# Binding a helical face and a chain end on a GIY-YIG domain

How can an antibody grip a surface where small hydrophobic patches lie among charged side chains and exposed backbone? Covering nonpolar atoms is favorable, but each polar group that loses its water needs a new partner. This site on a GIY-YIG domain-containing protein from a Dehalococcoidia bacterium poses that problem across a helix, the end of the chain and nearby loops.

Target sequence: MAETPTISWAGTSGEKYLYWIYAIGTSFKAEPGNYIFAKETKPNTWAPVYIGQTGNLSERLNNHDEMPCIKRNGGTHIHAHINNAGETTRLAEERDLVSKWSPPCNG

The binder is an antibody Fv, made of heavy-chain (HC) and light-chain (LC) variable domains.

Starting design: VH: EVQLVESGGGLVQPGGSLRLSCAASEFTLSIREMSWVRQAPGKGLEWVSVITRSSRTYYADSVKGRFTISRDNSKNTLYLQMNSLRAEDTGVYYCARAKYFYLAYWGQGTLVTVSS VL: DIQMTQSPSSLSASVGDRVTITCQASQDIYLFLNWYQQKPGKAPKLLIFDASKLHTGVPSRFSASGSGTDFTFTISSLQPEDIATYYCHQPFMYPSTFGQGTRLEIK

The predicted pose of the binder on its target:
């Protein structure tokens, strides 16, 4: 059984967050989590296009309202992880990452 | 350049209603986080309401149940419907657009006066 | 709701003075605090975001620091054009909130 690849994203705080790498179009569970639409700029090198959090990954990622911007900016993958630590924790992580990376579709 | 122009302010009696408009140019309002911020005469800034990128709405407790934020994508215009107005709602109302987590673009403001 | 308390409420200083304004949050807002300047009759203008980052075009005499609940804003050498009211603002959670403001005057 192949292992889903992972990546560690660092925020402005220096905190590092572990994400699993999926293709756009992947079906997600109805679980709370943090996510990054990303593009591969070189093999195994990624740039974030949009960074978010949600109470429901399945609902949010199946019909994302920023998808036109994400496609224009070359997004091909969703990096995601389940996060059951509550909305405040998910918001803190999202904002830490947006602060560091300034993704084009969050601006 | 991004521009926001508020209109619809004026004099209204307590208990009355007013709808503010904010016309946006140089960006698509429907996919941005937009806020209303007000300022009573001689007082500080008070955040009033937001409509998020996903069209969720949030309100300050002082206006919840009386004010409704909305937008019309065909006109690229943000609205604030204000009902059951009170004297303490008097002030200048600013329309603002967020960039990341700060209010980067502000309109000139429109004055609302609630007076008997 | 997160309460933001600014000190002082007003301040009078001479050209060239170092000016310090503080802001306290009623709960942890991490680094997510903005500083705005408002001149009489004008809309507010962003100076600093993410607690310490200078917005484009803002003079280097403006700086800020802090995290968690305690934040500080500094003008290193006060200029005549800095007459304004200054506001801190937390964008971390809804409802977002402003401090009461600090009115700055030149002696």

Numbering runs sequentially along each chain, without an antibody numbering scheme. All structures and outcomes here come from computational prediction, so real binding may differ. Each candidate is made from the baseline, meaning the best design so far, and compared with it.

## The helical face and the chain end

The first candidate changes LC Phe92 to Tyr in CDR-L3, and predicted affinity stays about the same. The phenylalanine rests against target Thr88, Leu91, Ala92 and Arg95, while its backbone hydrogen bonds to that arginine. Tyrosine keeps the backbone bond but packs only against Ala92. Elsewhere, HC Tyr58 gains a hydrogen bond to target Glu87, and LC Tyr30 loses contact with target Ala92. These shifts may offset one another, and the change is not kept.

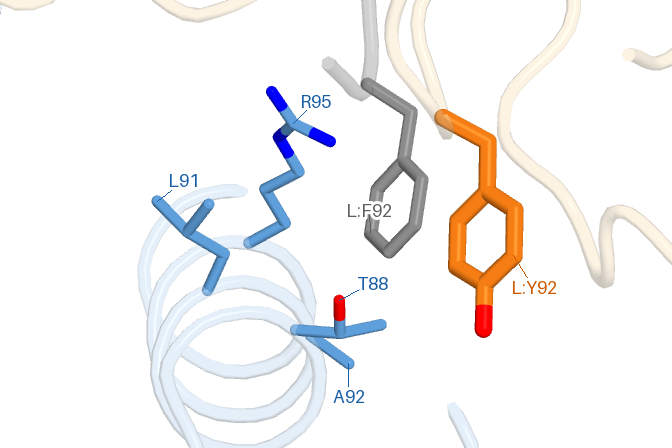
LC Phe92 to Tyr, with the old side chain in gray, the new one in orange, and target Thr88, Leu91, Ala92 and Arg95 in blue. Dashes in these pictures mark polar contacts in a single prediction; some don't hold up in repeat predictions, and the text doesn't count them.

Changing HC Arg53 to Tyr in CDR-H2 makes predicted binding weaker. Arginine forms a salt bridge with target Glu66 and hydrogen bonds to the backbone of target Cys105, Asn106 and Gly107, where the chain ends. The candidate cannot be placed reliably on the target, plausibly because a neutral ring cannot replace the charge pairing. Arginine stays.

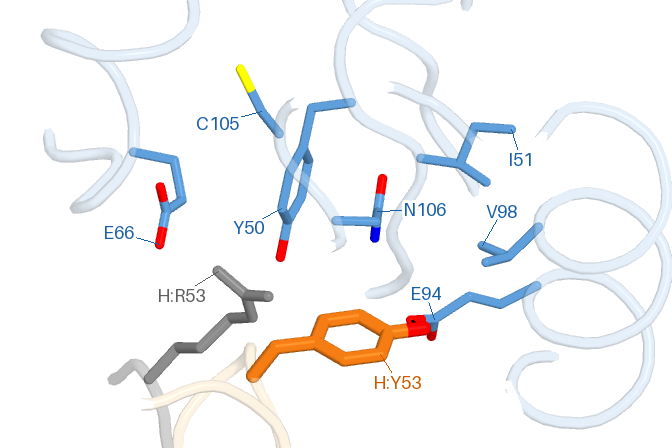
HC Arg53 to Tyr, among target residues including Glu66, Cys105 and Asn106.

In CDR-L1, LC Tyr30 to Ile leaves predicted affinity essentially level. Tyrosine lies against target Ala92, whereas isoleucine only grazes target Ser13. HC Ile31 and HC Tyr58 pick up contacts with target Asp65 and Glu87 respectively, while HC Arg53 loses bonds to the chain end and LC Phe92 leaves target Thr88. The tyrosine ring seems dispensable, but the baseline is unchanged.

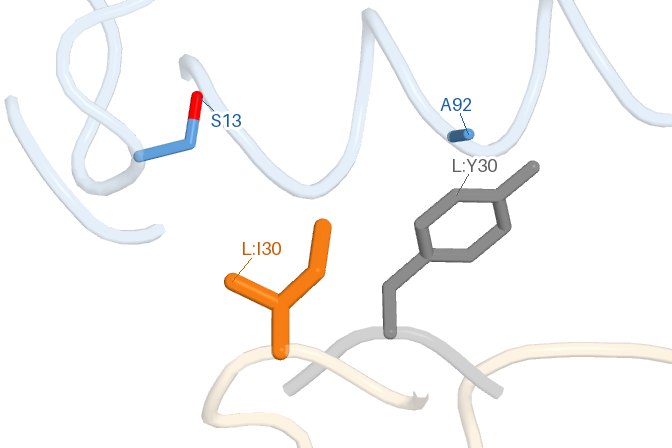
LC Tyr30 to Ile, with target Ser13 and Ala92.

## The heavy-chain loops

The next candidate combines HC Arg32 to Asn in CDR-H1 with HC Tyr100 to Asp and HC Phe101 to Leu in CDR-H3. Predicted affinity falls. In the baseline, the arginine hydrogen bonds to the backbone of target Gly107, the tyrosine covers target Val98, Ser102, Asn106 and Gly107, and the phenylalanine meets target Arg95 and Val98. The new contacts are uncertain, and no single change can be blamed. All are dropped.

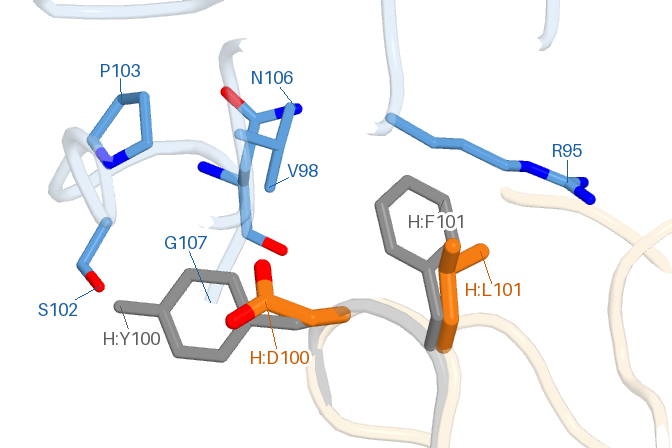
HC Tyr100 to Asp and HC Phe101 to Leu, overlaid on the baseline pose near target Arg95, Val98, Ser102 and Asn106.

On its own, HC Phe101 to Ile gives a predicted loss. The ring's packing against target Arg95 and Val98 gives way to a poorly defined complex. Isoleucine is also hydrophobic, so shape probably matters: a short, branched side chain cannot lie along an arginine as a flat ring can. The baseline keeps phenylalanine.

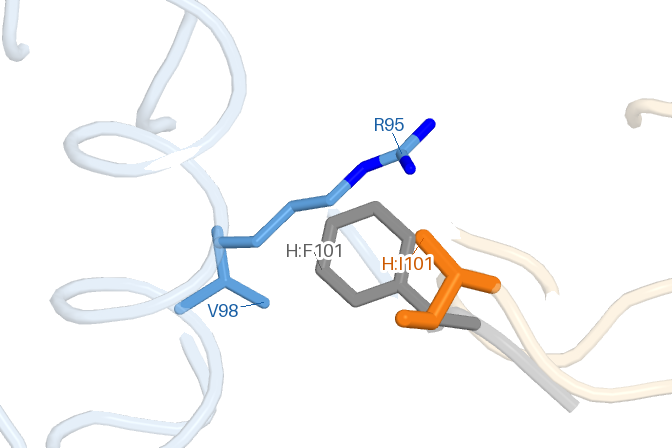
HC Phe101 to Ile, overlaid on the baseline pose beside target Arg95 and Val98.

With HC Tyr100 to His, predicted binding is weaker. Tyrosine spans the surface from target Val98 to Gly107, while the histidine candidate has no dependable placement. A smaller, more polar ring may cover this stretch less well, and the change is set aside.

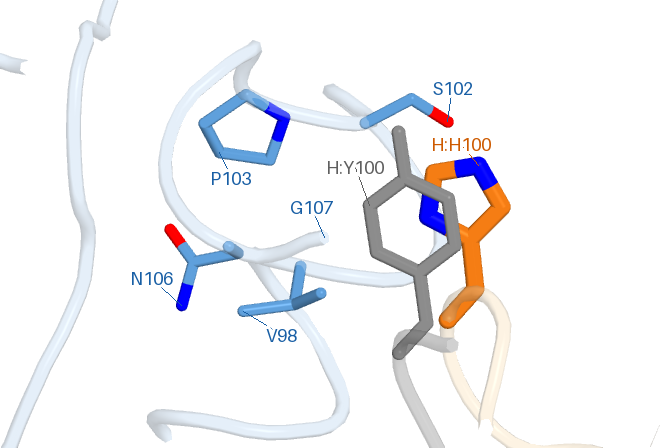
HC Tyr100 to His, with target Val98, Ser102, Pro103, Asn106 and Gly107.

Another candidate joins HC Arg53 to Leu, HC Phe101 to Glu and, in CDR-L2, LC Asp50 to Tyr. The result is a predicted loss. It removes the partner of target Glu66, the ring against target Arg95 and Val98, and the carboxylate that hydrogen bonds to target Ser99. Any of these could matter, and the complex is too uncertain to show what replaces them. None of the changes is retained.

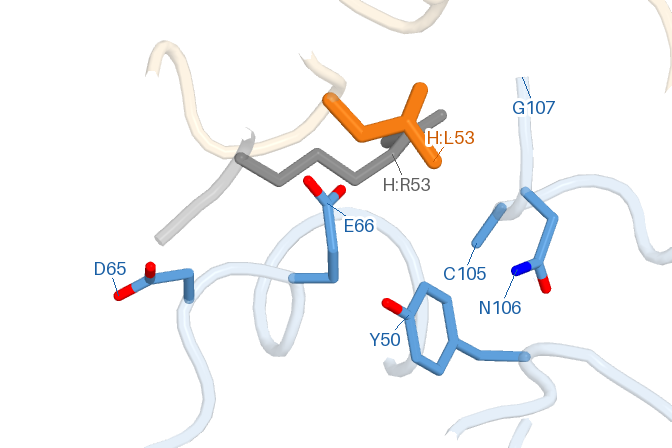
HC Arg53 to Leu, near target Asp65, Glu66, Cys105, Asn106 and Gly107.

When the only change is HC Arg32 to Glu, predicted affinity falls. Arginine donates a hydrogen bond to the backbone of target Gly107, which a charged glutamate cannot do. The new arrangement is unresolved, but an acid may also be repelled by the oxygen-rich chain end. Arginine remains.

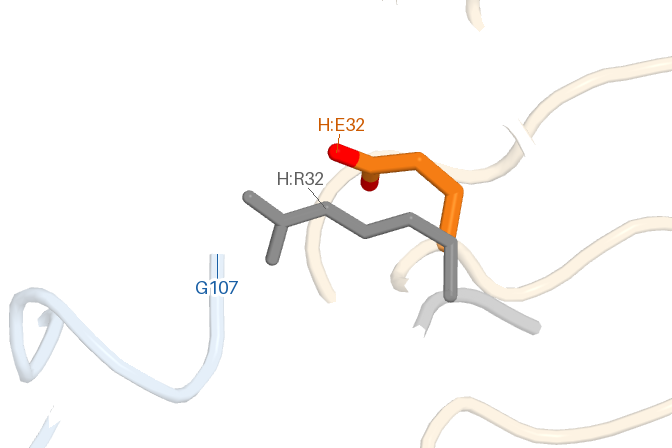
HC Arg32 to Glu, with target Gly107.

Changing HC Phe101 to Tyr brings a predicted gain. The ring still lies against target Arg95 and Val98, and the new side chain also hydrogen bonds to target Glu94. Unlike isoleucine, tyrosine preserves the flat packing surface, and its hydroxyl finds a polar partner, which likely explains the gain. This candidate becomes the baseline.

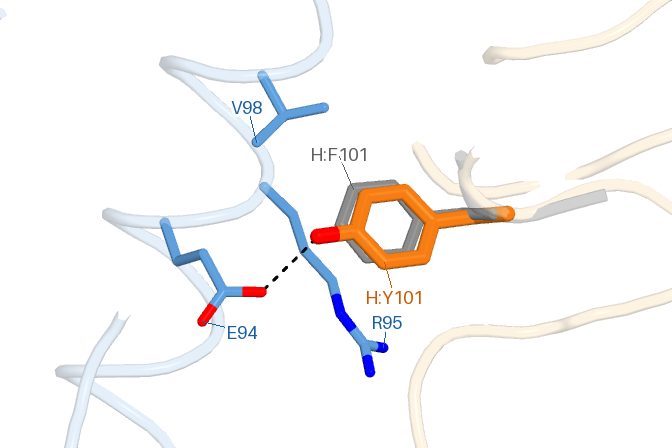
HC Phe101 to Tyr, with target Glu94, Arg95 and Val98.

## The light-chain loops and the rim

HC Arg32 to Asn now comes with LC Phe32 to Arg in CDR-L1 and LC Phe92 to Thr. Predicted affinity falls steeply. Both baseline rings touch target Arg95, and HC Arg32 bonds to the chain end. The candidate yields no trustworthy complex. Stripping away rings while putting a positive charge near a target arginine could be costly, though the effects cannot be separated. The baseline stands.

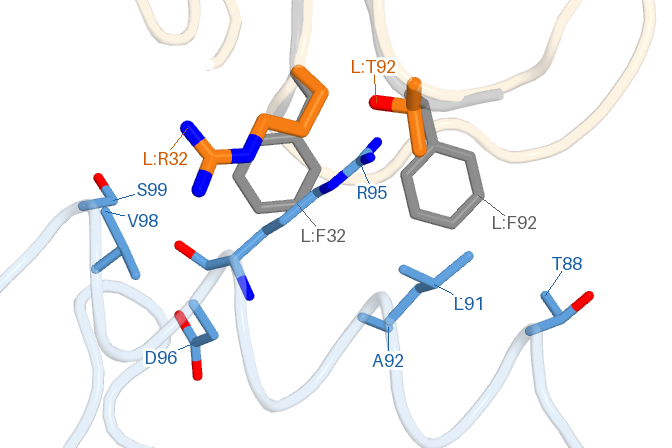
LC Phe32 to Arg and LC Phe92 to Thr, overlaid on the baseline pose near target Leu91, Ala92, Arg95 and Asp96.

Taken alone, LC Phe92 to Ile produces a large predicted loss. Phenylalanine reaches across successive helical turns, touching target Thr88, Leu91, Ala92 and Arg95. With isoleucine, the binder's position becomes uncertain. Hydrophobicity alone appears insufficient for this patch, and phenylalanine is kept.

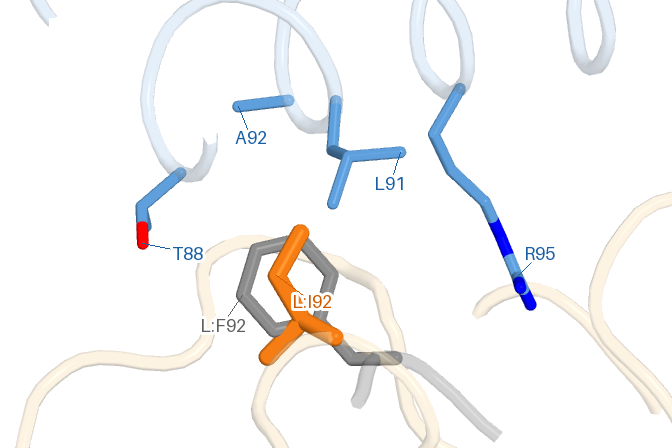
LC Phe92 to Ile, against target Thr88, Leu91, Ala92 and Arg95.

In CDR-H3, HC Tyr102 to Arg makes predicted binding stronger. Neither side chain has a consistent contact with the target. Elsewhere, LC Lys53 gains a hydrogen bond to target Thr12 and loses its bond to the backbone of target Ser99. That exchange does not clearly explain the result. The arginine is carried forward.

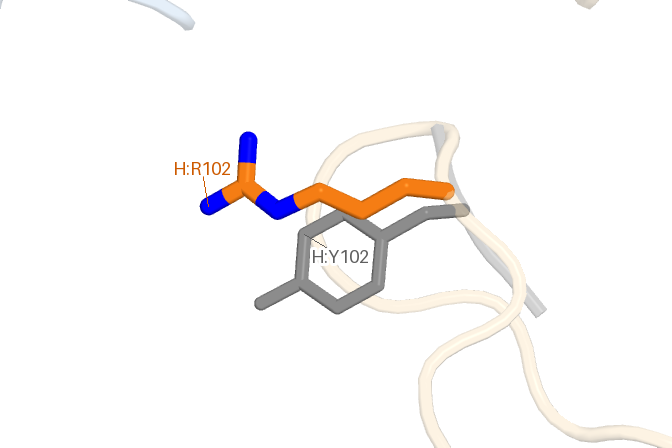
HC Tyr102 to Arg, with no target residue close enough to draw.

With LC Met93 to Leu in CDR-L3, predicted affinity rises. Methionine packs against target Leu91, which leucine only brushes, so direct contact does not account for the gain. The benefit may be indirect: LC Lys53 recovers its bond to the backbone of target Ser99, and HC Arg56 no longer sits near the like charge of target Arg60. Leucine joins the baseline.

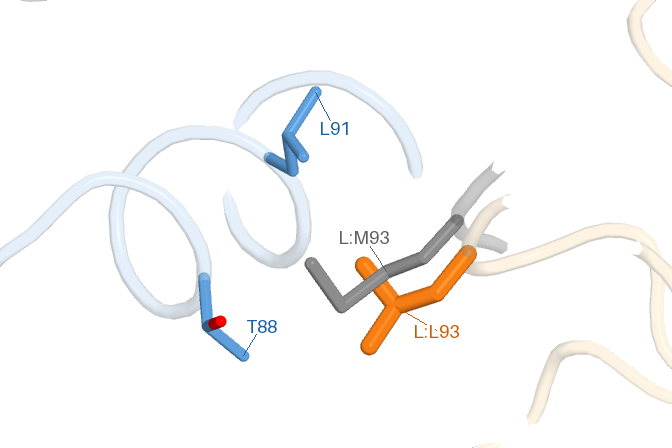
LC Met93 to Leu, with target Thr88 and Leu91.

Changing LC Leu31 to Asp in CDR-L1 makes predicted binding much weaker. Leucine rests against Ser13 in a target loop, while the aspartate candidate cannot be positioned with confidence. A carboxylate is costly to remove from water and may find too little compensation here, even beside a polar residue. Leucine stays.

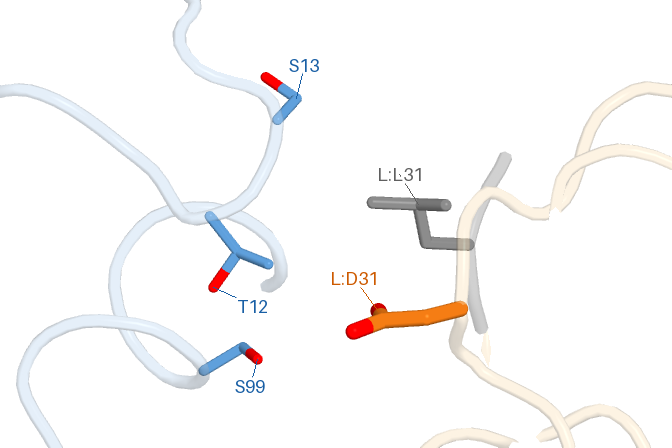
LC Leu31 to Asp, with target Thr12, Ser13 and Ser99.

## The charged flank and the aromatic contacts

One candidate combines HC Ile31 to Lys in CDR-H1, HC Arg53 to Lys, and LC Tyr94 to Lys in CDR-L3. Predicted affinity rises. HC Lys53 preserves the salt bridge to target Glu66 and the bonds to the backbone of target Cys105 and Gly107. HC Lys31 replaces a residue without stable contacts and lies near target Arg72, a potentially repulsive pairing. LC position 94 has no lasting contact before or after.

New packing appears elsewhere, between HC Lys99 and target Gly107, LC Leu31 and target Thr12, and LC Phe32 and target Ala92. A closer overall fit may explain the gain, but no individual lysine can be credited. All three enter the baseline.

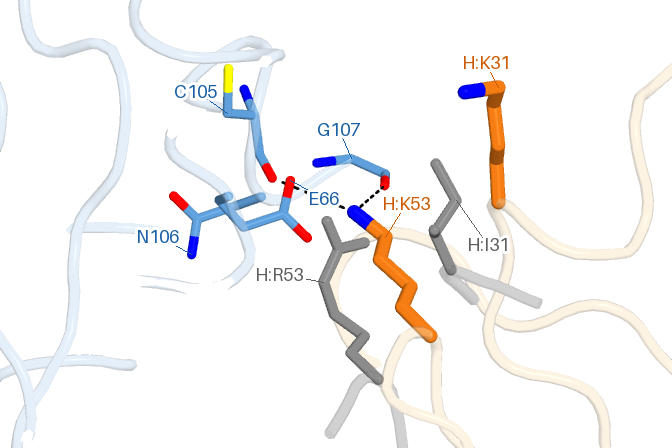
HC Arg53 to Lys and HC Ile31 to Lys, with target Glu66, Cys105, Asn106 and Gly107.

LC Phe92 to Tyr, applied to this baseline, gives a large predicted loss. Phenylalanine still covers the target helix from Thr88 to Arg95, but the tyrosine candidate now lacks a reliable placement. The same change is neutral in the starting design, so its effect depends on the surrounding sequence. Perhaps the interface has less freedom to shift around the hydroxyl. The change is not adopted.

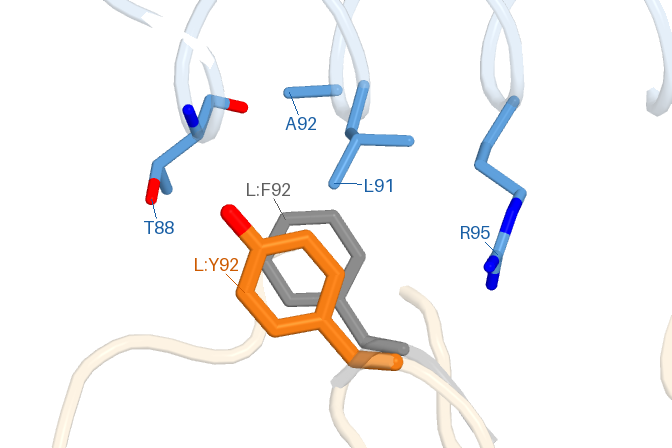
LC Phe92 to Tyr, overlaid on the baseline pose beside target Thr88, Leu91, Ala92 and Arg95.

After HC Tyr100 to Leu, predicted affinity falls. In this baseline, tyrosine touches target Val98, Ser102, Pro103, Asn106 and Gly107, and hydrogen bonds to the backbone of Ser102 and Pro103. Leucine retains only the packing against Asn106, while HC Lys53 and HC Lys99 lose their contacts with target Gly107. Together with the histidine result, this suggests that tyrosine's reach and hydroxyl suit the site. Tyrosine is retained.

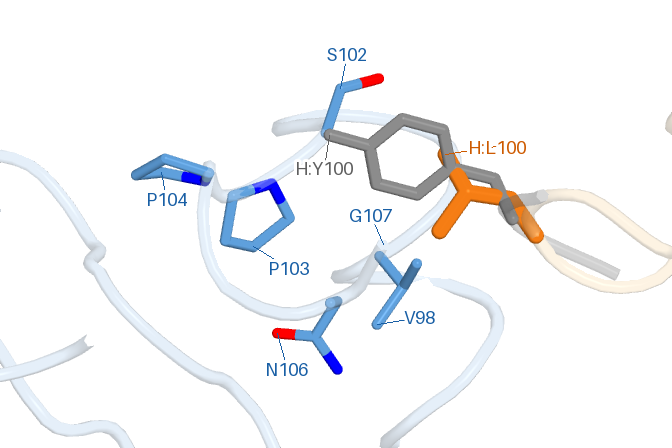
HC Tyr100 to Leu, with target Val98, Ser102, Pro103, Pro104, Asn106 and Gly107.

## The whole interface

The best design carries HC Ile31 to Lys, HC Arg53 to Lys, HC Phe101 to Tyr, HC Tyr102 to Arg, LC Met93 to Leu and LC Tyr94 to Lys. Its predicted binding is much stronger than that of the starting design, and its interface is modelled with confidence.

Final design: VH: EVQLVESGGGLVQPGGSLRLSCAASEFTLSKREMSWVRQAPGKGLEWVSVITKSSRTYYADSVKGRFTISRDNSKNTLYLQMNSLRAEDTGVYYCARAKYYRLAYWGQGTLVTVSS VL: DIQMTQSPSSLSASVGDRVTITCQASQDIYLFLNWYQQKPGKAPKLLIFDASKLHTGVPSRFSASGSGTDFTFTISSLQPEDIATYYCHQPFLKPSTFGQGTRLEIK

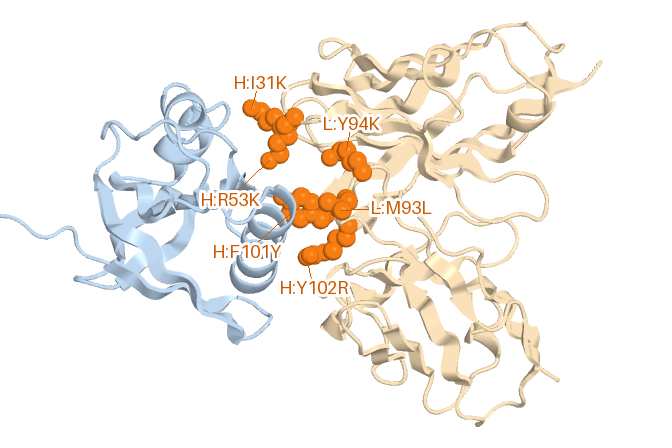
The final complex, with the target in pale blue, the binder in pale orange, and side chains that differ from the start as orange spheres.

The predictions favor an interface carried by specific aromatic side chains: phenylalanine at LC 92 across the target helix, tyrosine at HC 101 against target Arg95 and Val98 with a bond to Glu94, and tyrosine at HC 100 along the chain end. They also favor a positive side chain, arginine or lysine, at HC 53 to link target Glu66 with the terminal backbone. At the edges, they prefer leucine to aspartate at LC 31 and arginine to glutamate at HC 32, although that arginine's bond is not among the final contacts. Arginine at HC 102 and leucine at LC 93 help for less evident reasons.

The changes to avoid, on these predictions, are trading the central rings for aliphatic or smaller side chains, adding a hydroxyl at LC 92 in the final design, removing the positive charge at HC 53, and placing an acid at HC 32 or LC 31.